# Nanobody mutations against an Archaeoglobus fulgidus protein

The target is the dinitrogenase iron-molybdenum cofactor biosynthesis domain-containing protein of Archaeoglobus fulgidus.

Target sequence: MRVAMPILDQKDGLRVAPHFGKARRFYILDLESGKSSVVEIPEAEKGRGRMIAEILREKGVSVVVCRNIGEGALERLKEAGIEVRKTDKSNPDDAVEDLRV

Starting nanobody, numbered sequentially along the chain: EVQLAESGGGLVEPGGSLRLSCAASGRISSFAMVGWGRQAPGKQRELVATIFSFGLLNYVDSVKGRFTISRDNAKNTVYLQMNSLKPEDTAVYYCNALSLSSPRGGKHSWGQGTQVTVSS

The predicted pose of the binder on its target:
């Protein structure tokens, strides 16, 4: 199972990006291997939510943990078979707690 | 930069048991994942047991049913109970912690290691 989070660089470390659709990069965490990687999102003028959803689907992502997400992007993720979990946390280590069932 | 210190390694006969402990300088509850890896002679280091902060456990197939990872957040310690040990388990065992908020991205911190030798 692979989980993705939109991330934002800050000088004191990585943070969960405030807005899903504006994120330039995503963590992908493989829960079976414990390995993580970063995927960069190409520039796009239109259809960014669709592009992100397809990239994450191709990477085998099944869950996104994010703070804020627009309805269009949410629909694109649902169409790609990707579950969305909302978090109020900006620290990615804390945000994974919202994967608890 | 968390510091991880392993203990409990040693020489044991096949079929025997050992319990490894890992003391952490930082709070283990603040990491996305803690775990144990091992490096056998001539091989690459591999994670063999992990526990995520939200409770998910994982084991590689070669240790399933024989090894049990646990943690005690109050004691800031991670454990690996190793039962039914085989010569193939001979390796240096390392404690591991994953931080997702590190400036360089997902960062695994490793301890110094403790030797486990399974031999007649």
């Amino acid at each position: 199972m692979r989980v993705a989070m939109p991330i934002l660089d800050q000088k004191d470390g990585l943070r969960v990006a405030p807005h899903f659709g504006k994120a330039r990069r995503f963590y992908i965490l493989d829960l079976e291997s414990g390995k993580s990687s970063v995927v960069e999102i190409p520039e796009a003028e239109k259809g960014r939510g669709r592009m992100i959803a397809e990239i994450l689907r191709e990477k085998g992502v099944s869950v996104v943990v994010c703070r804020n997400i627009g309805e269009g992007a949410l629909e694109r993720l649902k169409e790609a078979g990707i579950e969305v979990r909302k978090t109020d946390k900006s620290n990615p280590d804390d945000a994974v707690e919202d994967l608890r069932v | 930069e968390v510091q991880l210190a392993e203990s409990g390694g040693g020489l044991v006969e096949p079929g025997g048991s050992l319990r490894l402990s890992c003391a952490a300088s930082g709070r283990i509850s603040s990491f996305a994942m803690v775990g144990w890896g091992r490096q056998a002679p001539g091989k690459q280091r591999e994670l063999v047991a992990t526990i995520f902060s939200f409770g998910l456990l994982n084991y590689v197939d070669s240790v399933k049913g024989r090894f049990t990872i646990s943690r005690d957040n109050a004691k800031n310690t991670v454990y690996l109970q190793m039962n039914s040990l085989k010569p193939e388990d001979t390796a240096v065992y390392y404690c591991n912690a994953l931080s997702l908020s590190s400036p360089r991205g997902g960062k695994h911190s490793w301890g110094q290691g403790t030797q486990v030798t399974v031999s007649s």

All structures and binding effects described here are predicted by computation rather than measured.

## The CDR loops at the target's strands and helix

Trial 1 combines p.Met33Gln in CDR1 with p.Ser53His in CDR2. Met33 rests against target Gly34, and Ser53 hydrogen-bonds to target Glu97. The pair scores far below the starting design. The variant cannot be placed reliably on the target, and neither mutation can be singled out as the cause.

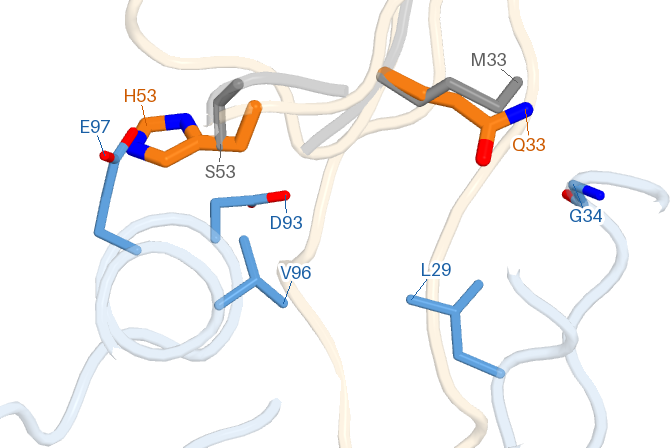
Mutations p.Met33Gln and p.Ser53His are overlaid on the earlier pose, with old side chains gray, new ones orange and target residues, including Gly34 and Glu97, blue. Each close-up shows one of several predicted models, with close polar atoms joined by dashes; the text goes by what most predictions agree on, which may be fewer bonds.

Trial 2 makes p.Gly106Pro in CDR3, where the glycine backbone hydrogen-bonds to target Tyr27. The variant is predicted to bind more tightly and becomes the working design. Proline trades that bond for packing against target Tyr27 and Ser36, both in strands, and its ring may steady the loop.

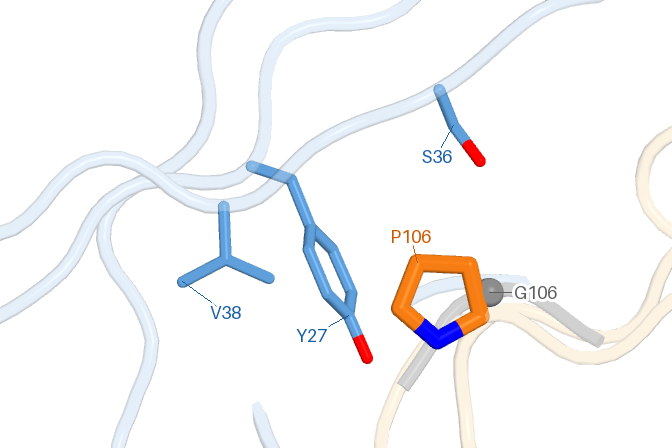
Mutation p.Gly106Pro is shown with target Tyr27, Ser36 and Val38.

Trial 3, p.Phe52Pro, replaces a CDR2 ring that lies against target Leu29 and Leu31. It is expected to reduce affinity sharply. No dependable binding arrangement emerges, probably because proline covers less of the leucines and constrains the backbone.

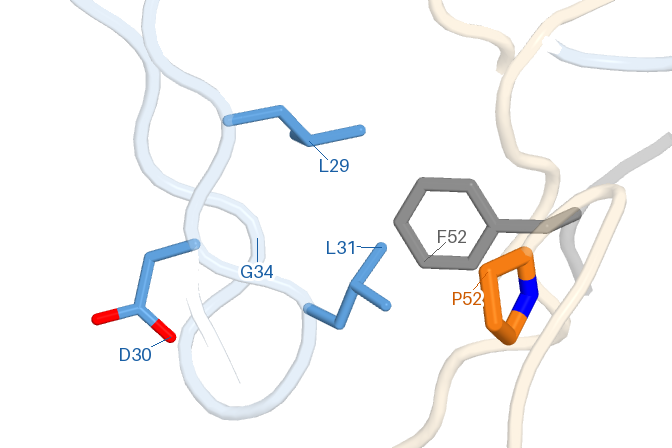
Mutation p.Phe52Pro is shown with target Leu29 and Leu31.

Trial 4 pairs p.Ser53Asn with p.Leu57Ile in CDR2. Ser53 bonds to target Glu97, while Leu57 has no lasting target contact. The variant scores above the working design, and both mutations carry forward. Asn53 hydrogen-bonds to the backbone of target Asp93 and leans against Glu97. Binder Ala32 gains packing with Asp93 and Pro106 with target Val38, while Ser99 loses its bond to Asp93. Ile57 stays off the target, so asparagine's fit along the helix is the likelier explanation, though it is not isolated.

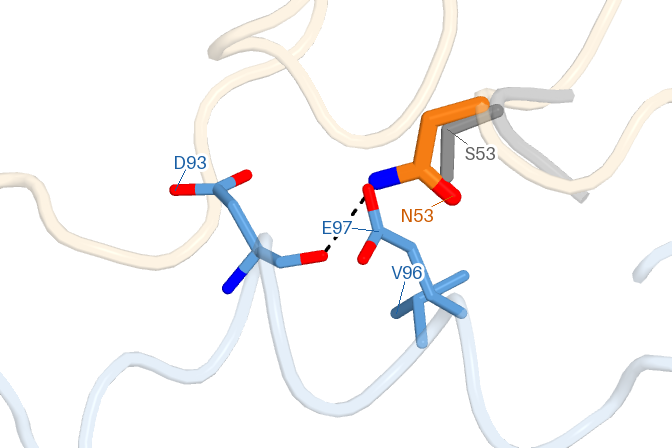
Mutation p.Ser53Asn is shown with target Asp93, Val96 and Glu97.

## The far side of CDR3, and CDR1

In trial 5, p.Pro106Val removes the ring touching target Tyr27, Ser36 and Val38. Predicted binding is much weaker. Valine keeps only Tyr27, and binder Ser101 loses hydrogen bonds to target Leu14 and Asn91, though it gains contact with Pro92. A side chain branched so close to the backbone may distort the loop.

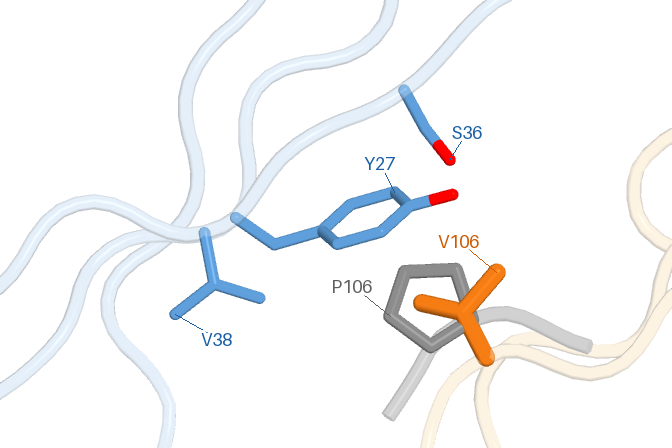
Mutation p.Pro106Val is shown with target Tyr27, Ser36 and Val38.

Trial 6, p.Lys107Glu, reverses a CDR3 charge that has no stable partner on the target. Expected affinity is essentially unchanged, and Lys107 stays. Glutamate also finds no partner, which probably explains the indifference. Binder Ser99 regains its bond to target Asp93 without evident benefit.

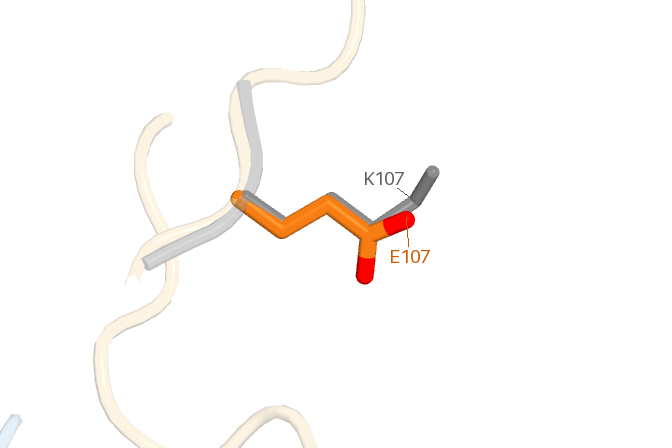
Mutation p.Lys107Glu is shown with no target residue close enough to draw.

Trial 7 introduces p.Phe31Tyr in CDR1, where phenylalanine only grazes target Asp93. It scores level with the working design and is not kept. Tyrosine makes the same marginal contact, so its hydroxyl appears to add nothing.

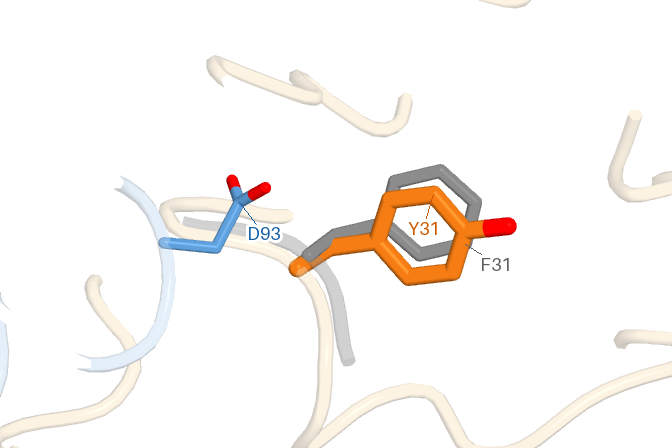
Mutation p.Phe31Tyr is shown with target Asp93.

Trial 8 is p.Ala32Lys. This CDR1 alanine sits against target Asp93 and bonds to it through the backbone. The variant is predicted to bind far more weakly. Lysine forms salt bridges with target Asp94 and Glu97, but the backbone bond disappears. Binder Asn53 exchanges its Asp93 bond and Glu97 packing for a hydrogen bond to Glu97, and Phe52 leaves target Leu29. The long side chain seems to disturb the close fit more than its charge can repay.

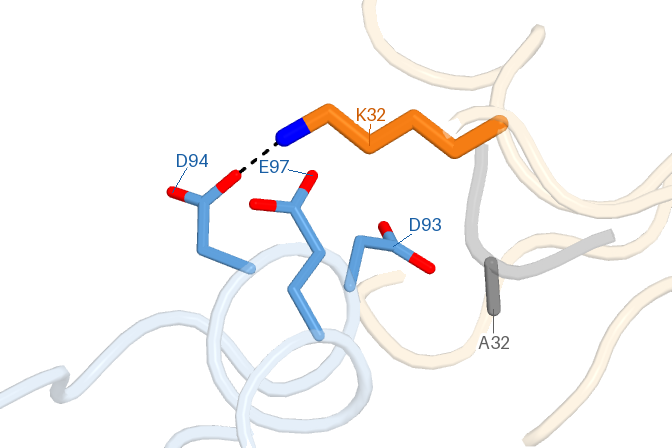
Mutation p.Ala32Lys is shown with target Asp93, Asp94 and Glu97, the old binder overlaid on the new pose.

## CDR3 around Leu100

Trial 9 combines p.Leu98Val and p.Ser102Gln. Leu98 lightly brushes target Leu29, Gly34, Ser36 and Asp93, and Ser102 skims target Gly13, Leu14 and Tyr27. Predicted binding hardly moves, and neither mutation is retained. Val98 now grazes only Asp93, and Gln102 only Gly13 and Leu14. Small gains and losses elsewhere may cancel, including binder Phe52 reaching target Gly34 and Pro106 leaving Ser36.

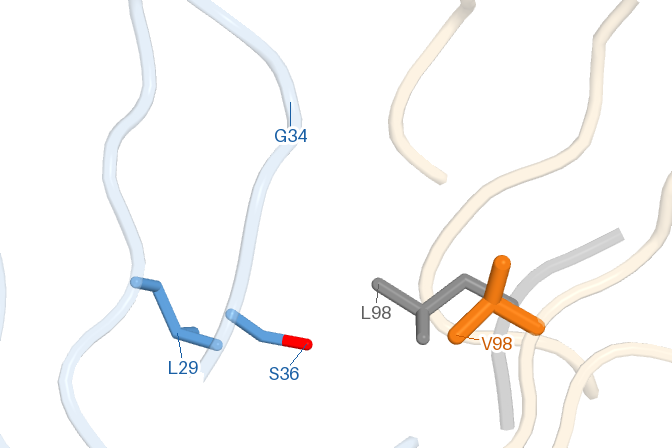
Mutation p.Leu98Val is shown with target Leu29, Gly34 and Ser36.

In trial 10, p.Leu100Arg replaces a leucine that nestles against target Tyr27 and Pro92, its backbone bonded to Tyr27 and Asp93. A large reduction in affinity is expected. The complex has no well-defined arrangement, which suggests that a long, charged side chain suits this nonpolar spot poorly, despite the acidic residues nearby.

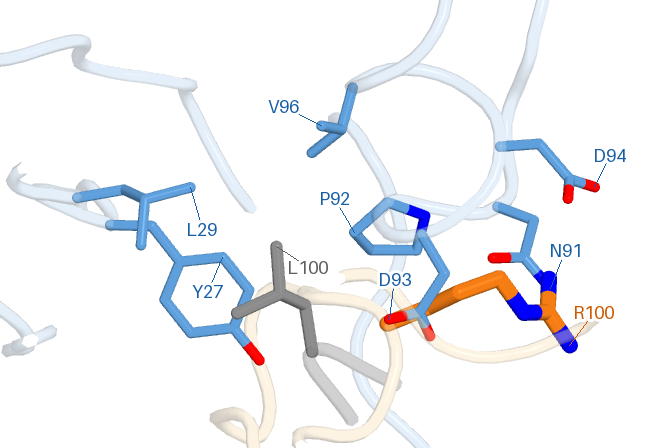
Mutation p.Leu100Arg is overlaid on the earlier pose near target Tyr27, Leu29, Pro92 and Asp93.

Trial 11, p.Ser102Gly, removes the side chain from a residue in slight contact with target Gly13, Leu14 and Tyr27. The variant scores about the same and is set aside. Glycine still brushes Gly13 and Leu14, so the serine hydroxyl looks dispensable.

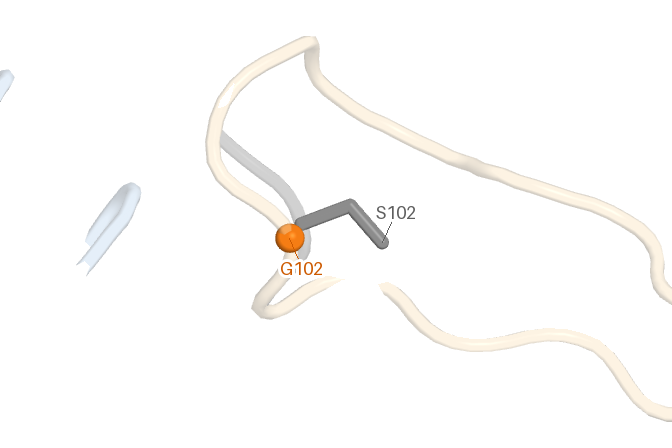
Mutation p.Ser102Gly is shown with no target residue close enough to draw.

Trial 12 makes p.Ser99Lys, at a serine that only glances off target Asp93 in the working design. No clear change in affinity is predicted, so serine stays. Lysine forms no salt bridge, which may be why its charge brings no gain. Binder Ser101 swaps its bond to target Asn91 for contact with Pro92.

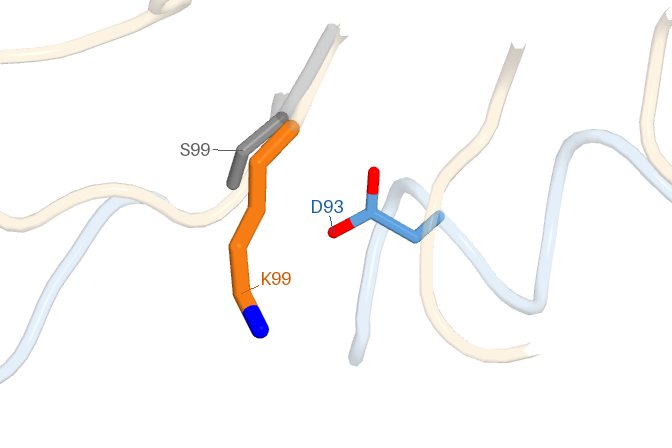
Mutation p.Ser99Lys is shown with target Asp93.

## CDR2, Met33 and the start of CDR3

Trial 13 applies p.Asn53His to the residue that bonds to the backbone of target Asp93 and rests against Glu97. It scores below the working design. Histidine hydrogen-bonds to Glu97, much as the original serine does, but misses the Asp93 backbone, and binder Phe54 loses contact with target Leu31. The ring may be too bulky to sit as asparagine does.

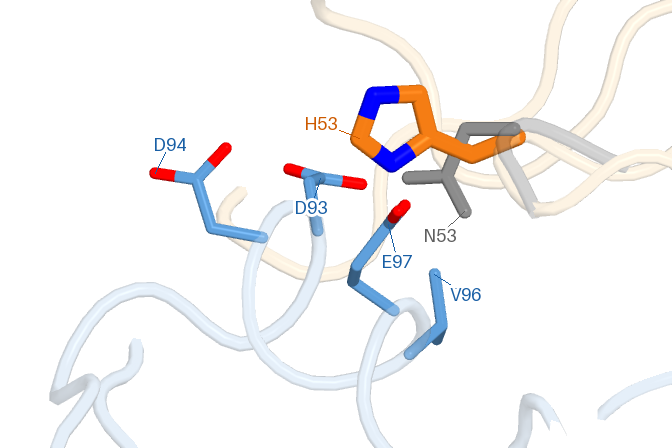
Mutation p.Asn53His is shown with target Asp93, Val96 and Glu97.

Trial 14, p.Leu98Tyr, enlarges the residue in faint contact with target Leu29, Gly34, Ser36 and Asp93. The variant is predicted to bind much more weakly. Tyrosine presses against Ser36 and hydrogen-bonds to it, but binder Pro106 loses that partner, and Ser101 loses its bonds to target Leu14 and Asn91. Despite some new contacts elsewhere, the ring probably crowds CDR3 out of position.

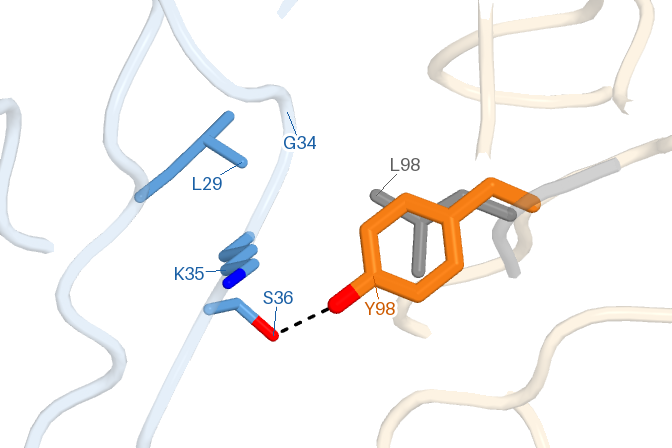
Mutation p.Leu98Tyr is shown with target Leu29, Gly34 and Ser36.

Trial 15 joins p.Met33Glu with p.Leu100Ser. Methionine covers target Gly34, while leucine lies against target Tyr27 and Pro92 and makes backbone bonds to Tyr27 and Asp93. Together the mutations are expected to reduce affinity greatly. The binder's position becomes uncertain. Both replace nonpolar side chains with polar ones, and either could be responsible.

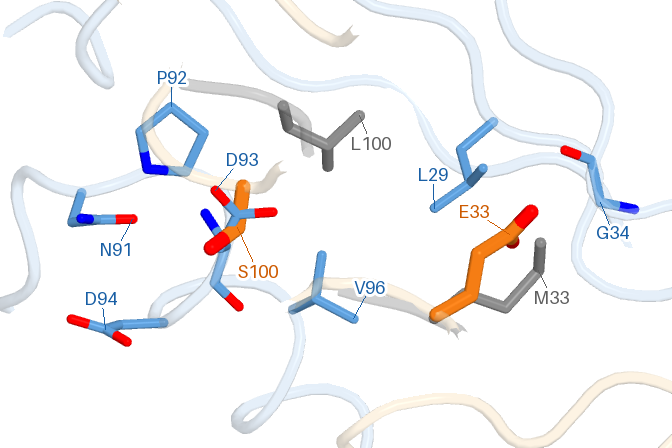
Mutations p.Met33Glu and p.Leu100Ser are overlaid on the earlier pose near target Leu29, Gly34, Pro92 and Asp93.

Trial 16 makes p.Phe52Trp, changing the ring against target Leu29 and Leu31. It is expected to enhance affinity, and the variant becomes the working design. Tryptophan keeps both contacts and adds a hydrogen bond to the Leu31 backbone, while binder Leu100 now also reaches Leu29. The indole probably suits this patch because it offers both a broad nonpolar face and an NH donor.

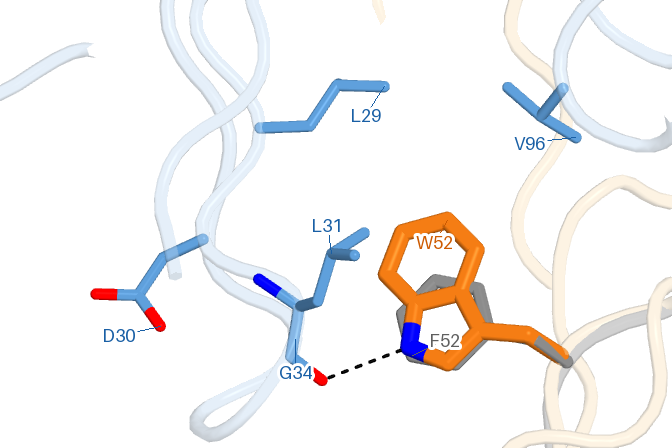
Mutation p.Phe52Trp is shown with target Leu29, Asp30 and Leu31.

## CDR3 along target Tyr27, with CDR1

Trial 17 combines p.Phe31Ala and p.Pro106Arg. Phe31 grazes target Asp93, and Pro106 now lies against target Tyr27 and Ser36. The pair scores below the working design. Ala31 has no persistent contact, while Arg106 keeps proline's partners and hydrogen-bonds to both. However, binder Ser101 trades its bond to target Asn91 for contact with Pro92, and Pro103 leaves target Gly13. A shifted CDR3 could explain the decline, but the two mutations cannot be separated.

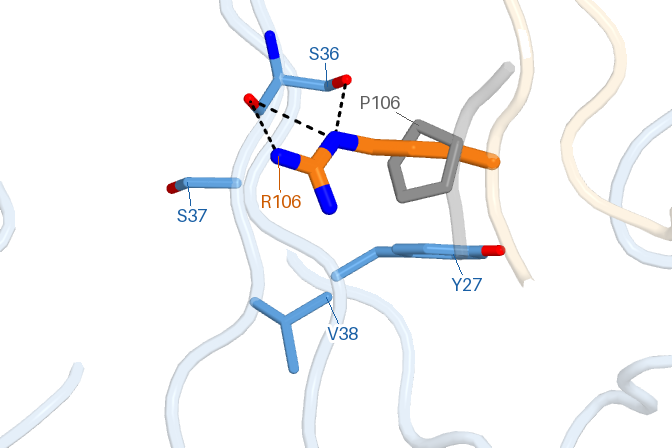
Mutation p.Pro106Arg is shown with target Tyr27, Ser36 and Val38.

Trial 18 pairs p.Ser99Tyr with p.Leu100Glu. Ser99 is at the edge of contact with target Asp93. Leu100 fits against target Tyr27, Leu29 and Pro92, with its backbone bonded to Tyr27 and Asp93. Predicted binding is far weaker, and no trustworthy arrangement is found. A negative charge in a nonpolar site beside Asp93 is a plausible cause, although tyrosine may contribute.

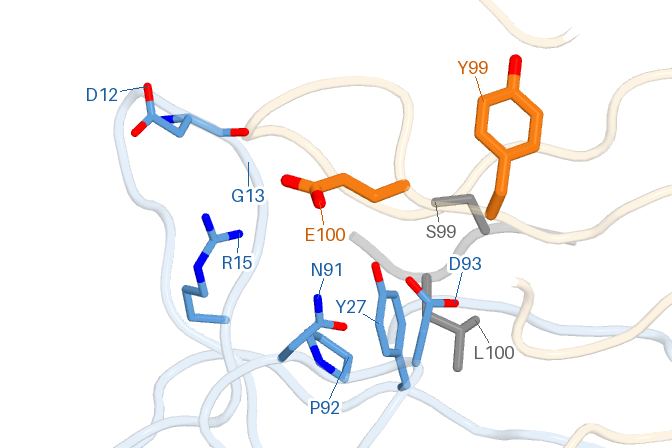
Mutations p.Ser99Tyr and p.Leu100Glu are overlaid on the earlier pose near target Tyr27, Pro92 and Asp93.

Trial 19, p.Pro106Gly, restores the original residue in place of the ring against target Tyr27 and Ser36. The variant scores on a par with the working design, so proline stays. Glycine recovers its backbone bond to Tyr27. Proline's advantage in trial 2 may depend on the surrounding sequence, but the contacts do not explain the difference.

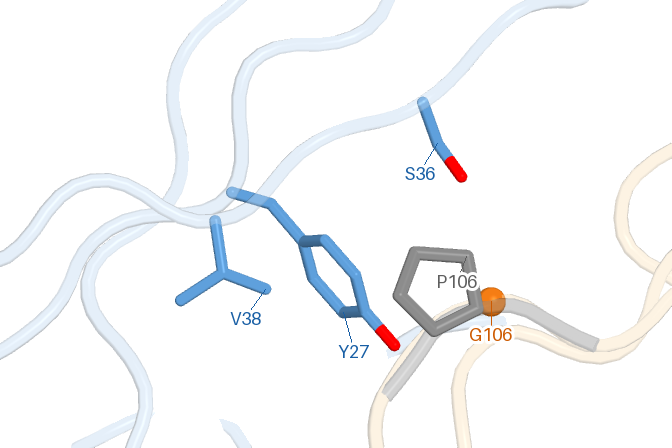
Mutation p.Pro106Gly is shown with target Tyr27, Ser36 and Val38.

## The interface as a whole

The best design overall comes from trial 16 and carries p.Phe52Trp, p.Ser53Asn, p.Leu57Ile and p.Gly106Pro. It scores far above the starting nanobody, and its interface is predicted with confidence.

Final sequence: EVQLAESGGGLVEPGGSLRLSCAASGRISSFAMVGWGRQAPGKQRELVATIWNFGLINYVDSVKGRFTISRDNAKNTVYLQMNSLKPEDTAVYYCNALSLSSPRGPKHSWGQGTQVTVSS

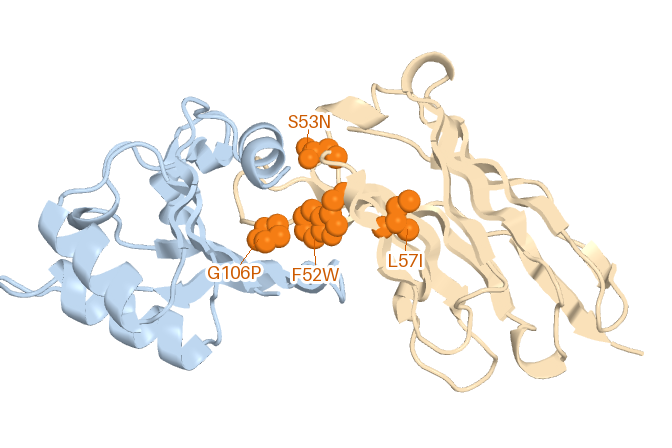
The final complex shows the target in pale blue, the binder in pale orange and side chains that differ from the start as orange spheres.

The predictions favor nonpolar cover for target Tyr27, Leu29, Leu31 and Pro92. Binder position 52 does best with tryptophan, which also bonds to the Leu31 backbone. Leucine is favored at 100, since every variant with a polar or charged residue there scores far lower. Met33 is worth keeping against target Gly34, though it is only ever changed alongside another residue.

Along the target helix, the predictions favor compact residues that bond closely to Asp93: alanine at 32 and asparagine at 53. Position 106 accepts proline or glycine against Tyr27. Binder Phe54 covers target Leu31 and the helix around Val96, Asn58 bonds to the Leu31 backbone, and Ser101 ties CDR3 to target Leu14, Asn91 and Asp93, but none of these is tested by mutation. Binder positions 31, 99, 102 and 107 tolerate some changes without predicted gain.

The predictions disfavor proline at 52, histidine at 53, valine at 106, and bulky replacements such as lysine at 32 or tyrosine at 98. On this surface, a new salt bridge or hydrogen bond appears useful only when the existing packing and backbone bonds survive it.